Mutating a minibinder against RNA polymerase sigma-24

The target was RNA polymerase subunit sigma-24 from Lewinellaceae, or possibly one domain of it. The site was a helical surface spanning target residues E30 to R75, with nonpolar, aromatic and charged side chains. Every structure and outcome here came from computation, and none was measured in an experiment.

Target sequence: MAATSSPENLPPPPSLSDAALAQEINAGNERLLGELYNRYAGKIYYKCLGMMKDAGVAQDMAHDVFIKVSLNLHRYQGTADLSFWIYAITYNHCIAQLKKDKRLRFGPIDENADREDEGDIELEAKVISDLRLTQLKRVLQQLRPDEAILLTMRYQDGMSVKQIAAILKLGESAVKMRLKRGRSHLAKLMNDLDDE

Starting binder, 81 residues: ESPPSPLVRRVVRILAEILKELLSSKFHNINSGFIFKKIVKQVLKFLYENTDMSKEEVKKALIKLFEESGFYDKFKDFLDL

This is the structural model for those sequences.
Amino acid sequence: MAATSSPENLPPPPSLSDAALAQEINAGNERLLGELYNRYAGKIYYKCLGMMKDAGVAQDMAHDVFIKVSLNLHRYQGTADLSFWIYAITYNHCIAQLKKDKRLRFGPIDENADREDEGDIELEAKVISDLRLTQLKRVLQQLRPDEAILLTMRYQDGMSVKQIAAILKLGESAVKMRLKRGRSHLAKLMNDLDDE
Amino acid sequence: ESPPSPLVRRVVRILAEILKELLSSKFHNINSGFIFKKIVKQVLKFLYENTDMSKEEVKKALIKLFEESGFYDKFKDFLDL
Repeated sequence: MAATSSPENLPPPPSLSDAALAQEINAGNERLLGELYNRYAGKIYYKCLGMMKDAGVAQDMAHDVFIKVSLNLHRYQGTADLSFWIYAITYNHCIAQLKKDKRLRFGPIDENADREDEGDIELEAKVISDLRLTQLKRVLQQLRPDEAILLTMRYQDGMSVKQIAAILKLGESAVKMRLKRGRSHLAKLMNDLDDE
Repeated sequence: ESPPSPLVRRVVRILAEILKELLSSKFHNINSGFIFKKIVKQVLKFLYENTDMSKEEVKKALIKLFEESGFYDKFKDFLDL
């Protein structure tokens, strides 16, 4: 006798907001950690892959991050989106590893980068907003890790300068200047790709 | 003196759910010993930082969880602390 349950007869599960999901897990419904994993495991993995540039290492880092998220979810206060909280843990974990491997430093700010043409700023912002996944992948291979991390946090993840400063333990002015330099370098790389 | 704190009981339940996700069929071909070692290390650190449990109390709680879940034989070599 075959089971008659089919996927079309099951209603989709109610979609909890991320905040409601975290609240339910923290209230004792730990079975919902599977749903948290389903929402975030891929996102965490691809952030780790972008930083670590090695699939095996990225998988190991993503497992570490999910364990950290799960154990520390009670510390999520709901004042920011859960995604930003999870991504903060992700960035902190991967950045610590990159520093340990001597693959990341936040170097001095170039004094010449303080002088910017207004047109260059607007063009740089437009270039970043128009990036497609394929172009982004190619350009990220050519950026320094500190530049790629900052641009990803700001433009892909939508983090504010204040949030980025807190995660990277930099001053807000330093974040703004590094983003400005990163935008300029990205625009130069995009122009160089077009010439080739 | 008393039953494990509510935090310890919740951490044990969280671990059970993490293990179910990480040891599903997708992870059969991954080095499960390495994943278990990572989990034990992070759990010990977390409990040491957030409770006054001894190392032996934490180890006993983890053994009980893994026996109940059927993972003890895979995991016992990583509980040697």

Mutations are in the binder, and each mutant was compared with the parent, the best design up to then. The starting design could not be placed reliably on the target, so its residues had no assignable contacts.

The first mutant combined R13Q/I14L/L22N in helix 1 with Q42R in helix 2. The predicted effect was negative. Its placement was also uncertain, leaving no contacts to explain the decline.

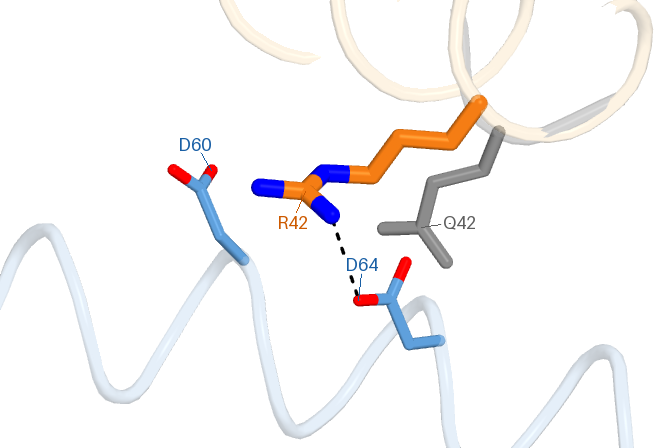
Q42R with target D60 and D64, the parent laid onto the mutant's pose; the old side chain is gray, the new one orange and target residues blue. Only one of the repeated predictions is pictured each time, with dashes for its possible hydrogen bonds; only those that persist from model to model count as bonds in the text.

R10L/I14Y/L22Q/I39Y changed three helix 1 positions and one in helix 2, none with known partners. This set had a negative predicted effect. No dependable binding mode emerged, and no single mutation could be blamed.

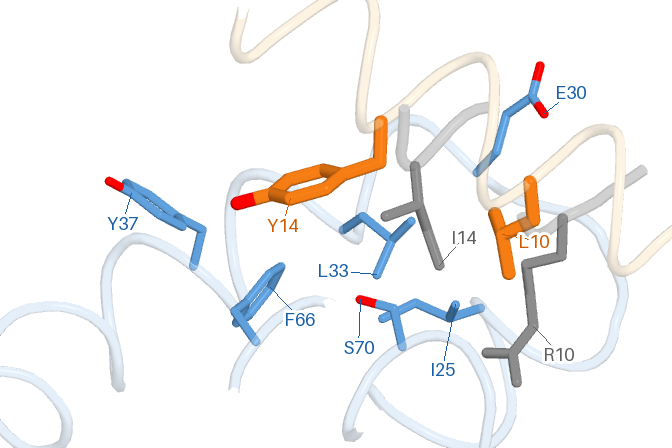
I14Y and R10L with target I25, E30, L33, Y37, F66 and S70, the parent laid onto the mutant's pose.

R10N alone replaced a long, charged helix 1 residue with a short, neutral one. The predicted effect was negative, and the pose stayed unresolved. Asparagine is a poor helix former, which may have contributed.

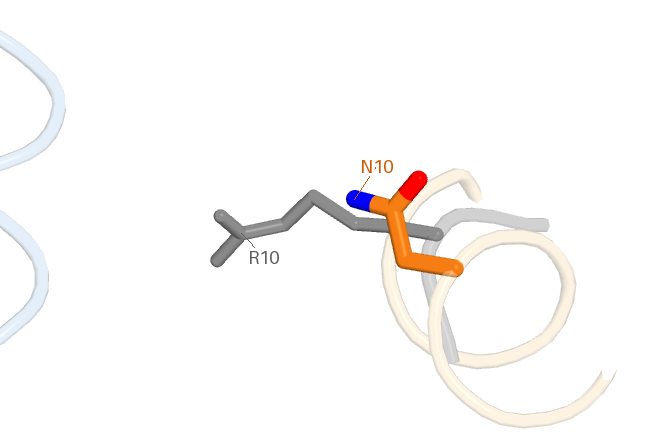
R10N, the parent laid onto the mutant's pose, with no target residue near enough to draw.

R10H/V11L/I39V/Q42A altered two positions in each of the first two helices, again without known contacts. The prediction was negative. The binder still lacked a defined position, so the cause was unclear.

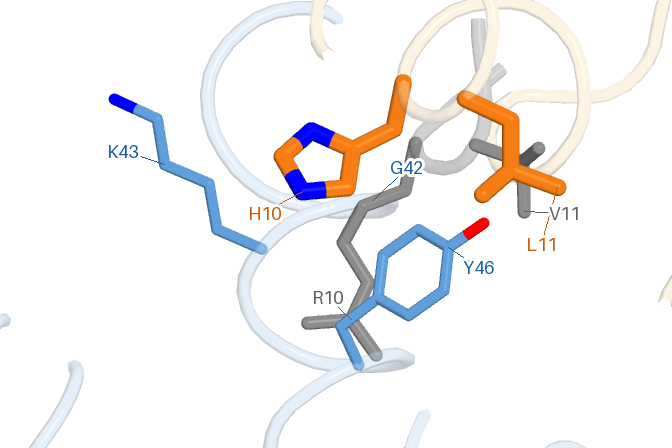
R10H and V11L with target G42, K43 and Y46, the parent laid onto the mutant's pose.

F78R put a charge in place of an aromatic loop residue near the C-terminus. The predicted effect was neutral. R78 found no lasting partner on the target, and the starting design remained the parent.

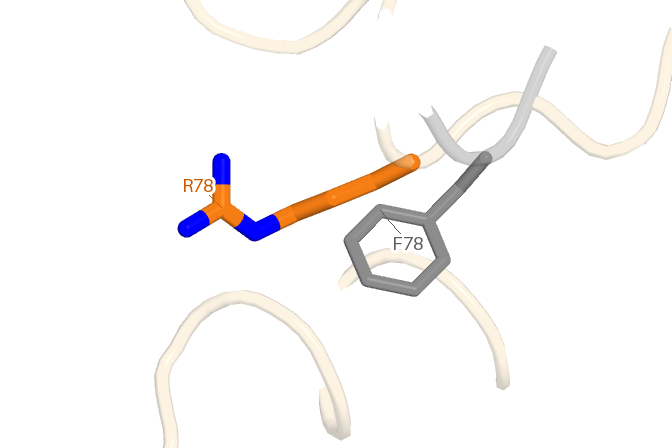
F78R, with no target residue near enough to draw.

E21I exchanged a helix 1 glutamate, also without assignable contacts, for a branched hydrocarbon. Its predicted effect was strongly positive. The binder now had a defined pose, with I21 nestled against target L33, G34, Y37 and F66. This largely nonpolar patch probably suited isoleucine much better than a carboxylate, which is costly to remove from water. The mutant became the parent.

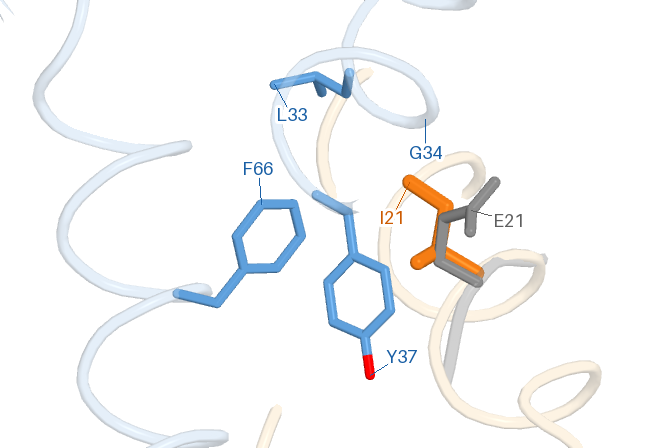
E21I with target L33, G34, Y37 and F66.

Next came S2T/I18A/H28T/E56K. In helix 1, I18 had rested on target I67 and S70, while loop residue H28 had hydrogen-bonded to target Y37 and leaned on H63. S2 and E56 had no persistent contacts. Together the mutations had a negative predicted effect. A18 only grazed target F66, T28 touched and hydrogen-bonded to target H63, and T2 and K56 stayed unengaged. Binder E17 and L22 picked up target L33 and F66, respectively. Lost bulk at 18 or the lost bond to Y37 may have outweighed those gains, but neither was isolated.

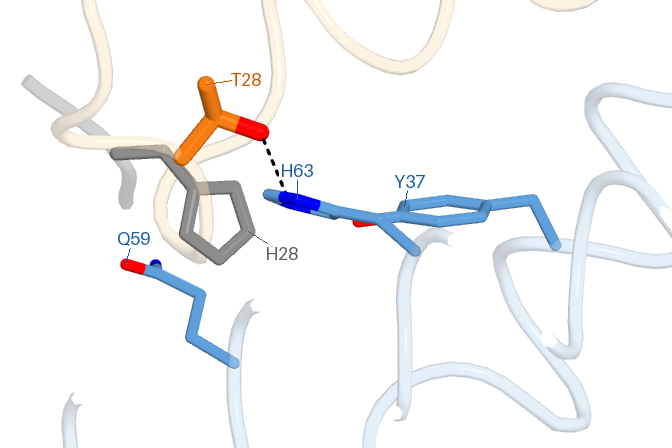
H28T with target Y37, Q59 and H63.

R10L/R13H/F27E/K38R touched both helices and the loop between them. R13 had formed a salt bridge with target E30, and K38 one with target D64; R10 and F27 had just brushed target E30 and Q59. The predicted effect was strongly negative. The model could no longer place the binder reliably. Disturbing charge pairs at both ends of the site was a plausible cause.

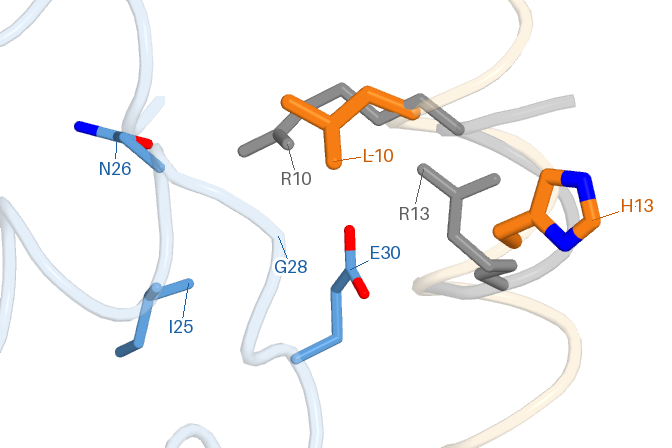
R10L and R13H with target I25, N26, G28 and E30, the mutant laid onto the parent's pose.

In E17Y/I18V/L22V/Q42L, all the replaced residues lay at the interface. E17 had met target E30 and R31, I18 target I67 and S70, and L22 target Y37, H63 and I67. Q42 had touched target I67 and hydrogen-bonded to D64, including its backbone. The prediction came out negative, and the pose became uncertain. Leucine could not supply the hydrogen bonds of Q42, and both valines removed bulk, so either might have mattered.

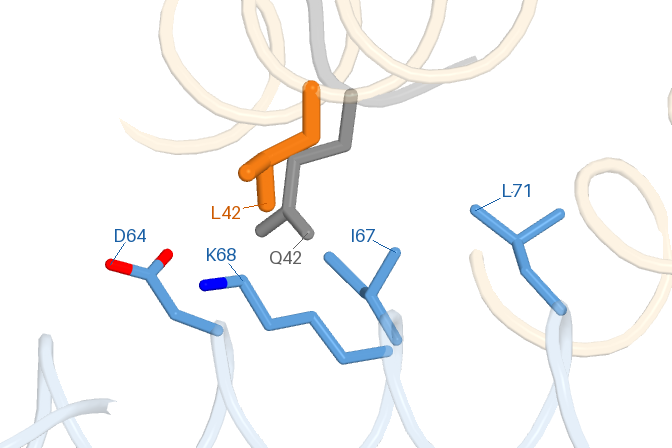
Q42L with target D64, I67, K68 and L71.

E17Y was then tried alone, at the position lying against target E30 and R31. The predicted effect was negligible, and the parent was kept. Y17 met the same residues, suggesting that this contact did not require a negative charge and that E17Y alone did not explain the preceding decline.

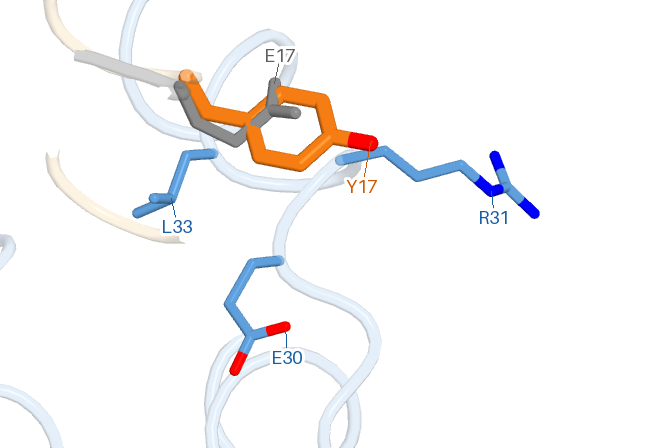
E17Y with target E30, R31 and L33.

Q42H replaced the helix 2 glutamine that bonded to target D64 and touched I67. Here the predicted effect was positive. H42 gave up the backbone bond but still hydrogen-bonded to D64, and its ring lay against target D64, I67 and K68. The gain likely came from broader packing with a polar partner retained for the aspartate. Q42H was carried forward.

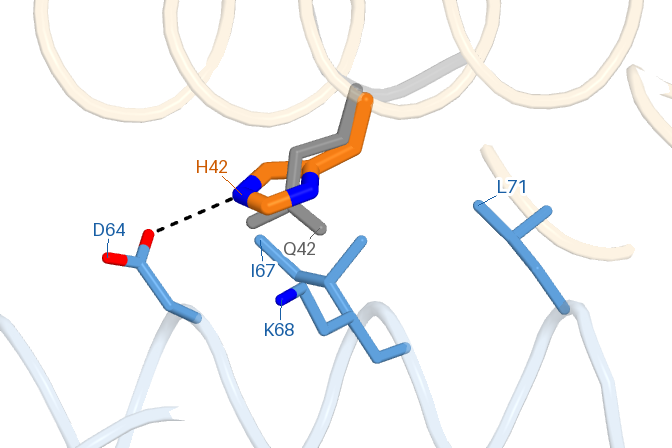
Q42H with target D64, I67, K68 and L71.

L22M changed a helix 1 leucine that, in this parent, sat against target Y37 and H63. The predicted effect was neutral. M22 kept H63 and traded Y37 for target F66 and I67, apparently an even exchange for a flexible hydrophobic side chain. Leucine stayed.

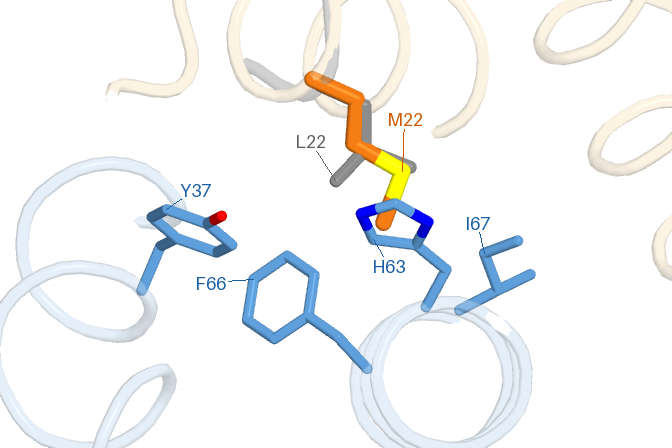
L22M with target Y37, H63, F66 and I67.

K20L/H28N/K38Y/V43A followed. K20 had no regular partner, and H28 had only skimmed target Q59. In helix 2, K38 had formed salt bridges with target D60 and D64 while lying along H63 and I67, and V43 had contacted target L71. The predicted effect was strongly negative. No trustworthy pose remained. Removing the charge at 38 and shrinking residue 43 were likely contributors, though the combination could not separate them.

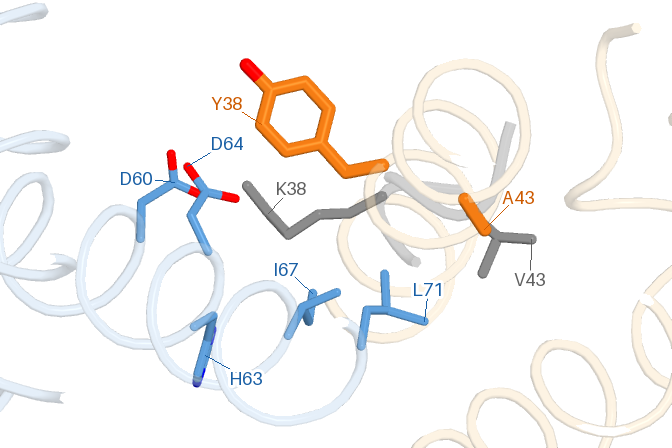
K38Y and V43A with target D60, H63, D64, I67 and L71, the mutant laid onto the parent's pose.

K38R by itself changed the shape of that same lysine, the partner of target D60 and D64, while conserving its charge. The predicted effect was negative. R38 kept the salt bridge to D64 but merely touched D60 and lost target H63 and I67. Binder F34 gained a contact with D60. Charge alone seemed insufficient, and lysine's slimmer end probably fitted better.

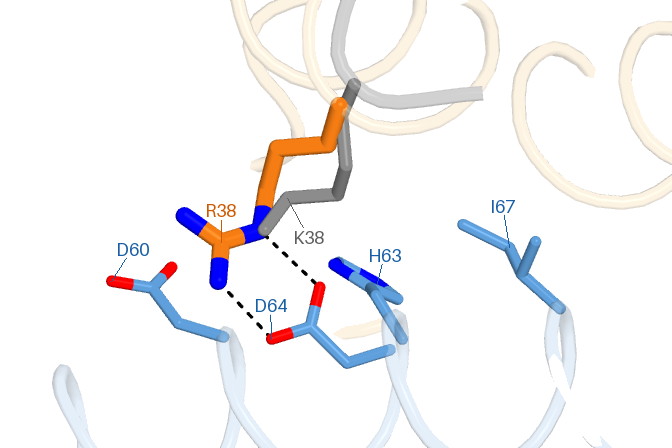
K38R with target D60, H63, D64 and I67.

I21F introduced an aromatic ring where isoleucine had met target L33, G34, Y37 and F66. The predicted effect proved strongly negative. F21 retained only G34. The patch appeared to select for shape as well as hydrophobicity, with the rigid ring unable to settle where isoleucine had.

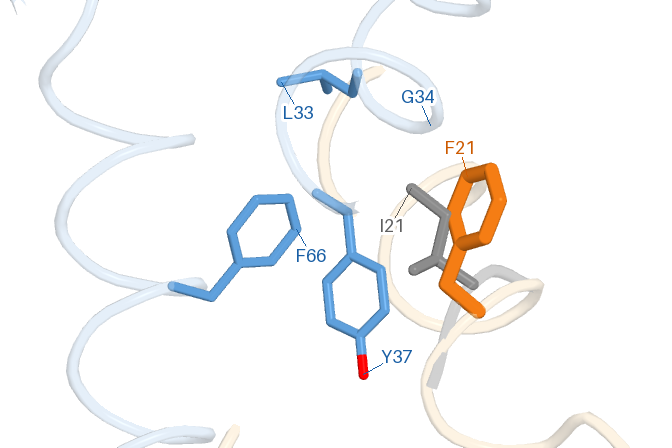
I21F with target L33, G34, Y37 and F66.

L15M/I18V/F46Y/F66L spanned all three helices. I18 had contacted target F66, I67 and S70, and F46 had lain against target L71, N72 and H74. Binder L15 and F66 had no consistent target contacts. The predicted effect was positive, and all four mutations were kept. Y46 preserved the phenylalanine's contacts and added a hydrogen bond to target H74, V18 touched only target F66, and M15 and L66 remained out of contact. The new hydroxyl was a plausible source of the gain, but it was never tested alone.

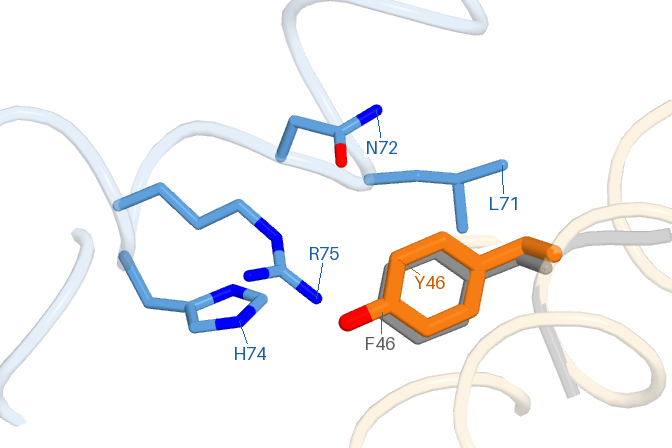
F46Y with target L71, N72, H74 and R75.

That mutant, L15M/I18V/E21I/Q42H/F46Y/F66L relative to the start, was the best overall. Its predicted binding was far better than the starting design's, and its interface was modelled with confidence.

Final binder: ESPPSPLVRRVVRIMAEVLKILLSSKFHNINSGFIFKKIVKHVLKYLYENTDMSKEEVKKALIKLLEESGFYDKFKDFLDL

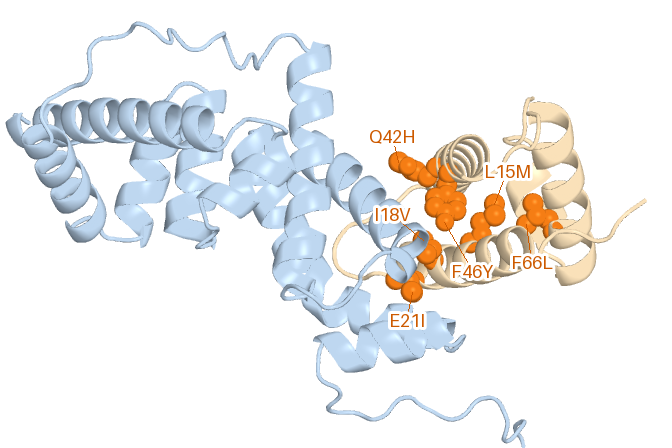
The final complex, with the target pale blue, the binder pale orange and side chains that differ from the start as orange spheres.

The predictions favored a binder that laid two helices across this site. On helix 1, the clearest preference was for a branched aliphatic residue at 21, where isoleucine fitted target L33, G34, Y37 and F66. Binder V11, I14, V18 and L22 extended the nonpolar face, R13 paired with target E30, and loop residue S25 hydrogen-bonded to target Y37. Position 17 tolerated tyrosine, and 22 tolerated methionine.

On helix 2, the predictions favored lysine at 38 and histidine at 42, both combining packing with a polar interaction at target D64. Binder I35, I39 and V43 covered target H63, I67 and L71. Y46 and N50 hydrogen-bonded to target H74 and R75, although their separate contributions were unknown. The predictions argued against glutamate or phenylalanine at 21 and arginine at 38 and, less conclusively, against combinations that removed salt bridges or shrank several interface side chains at once.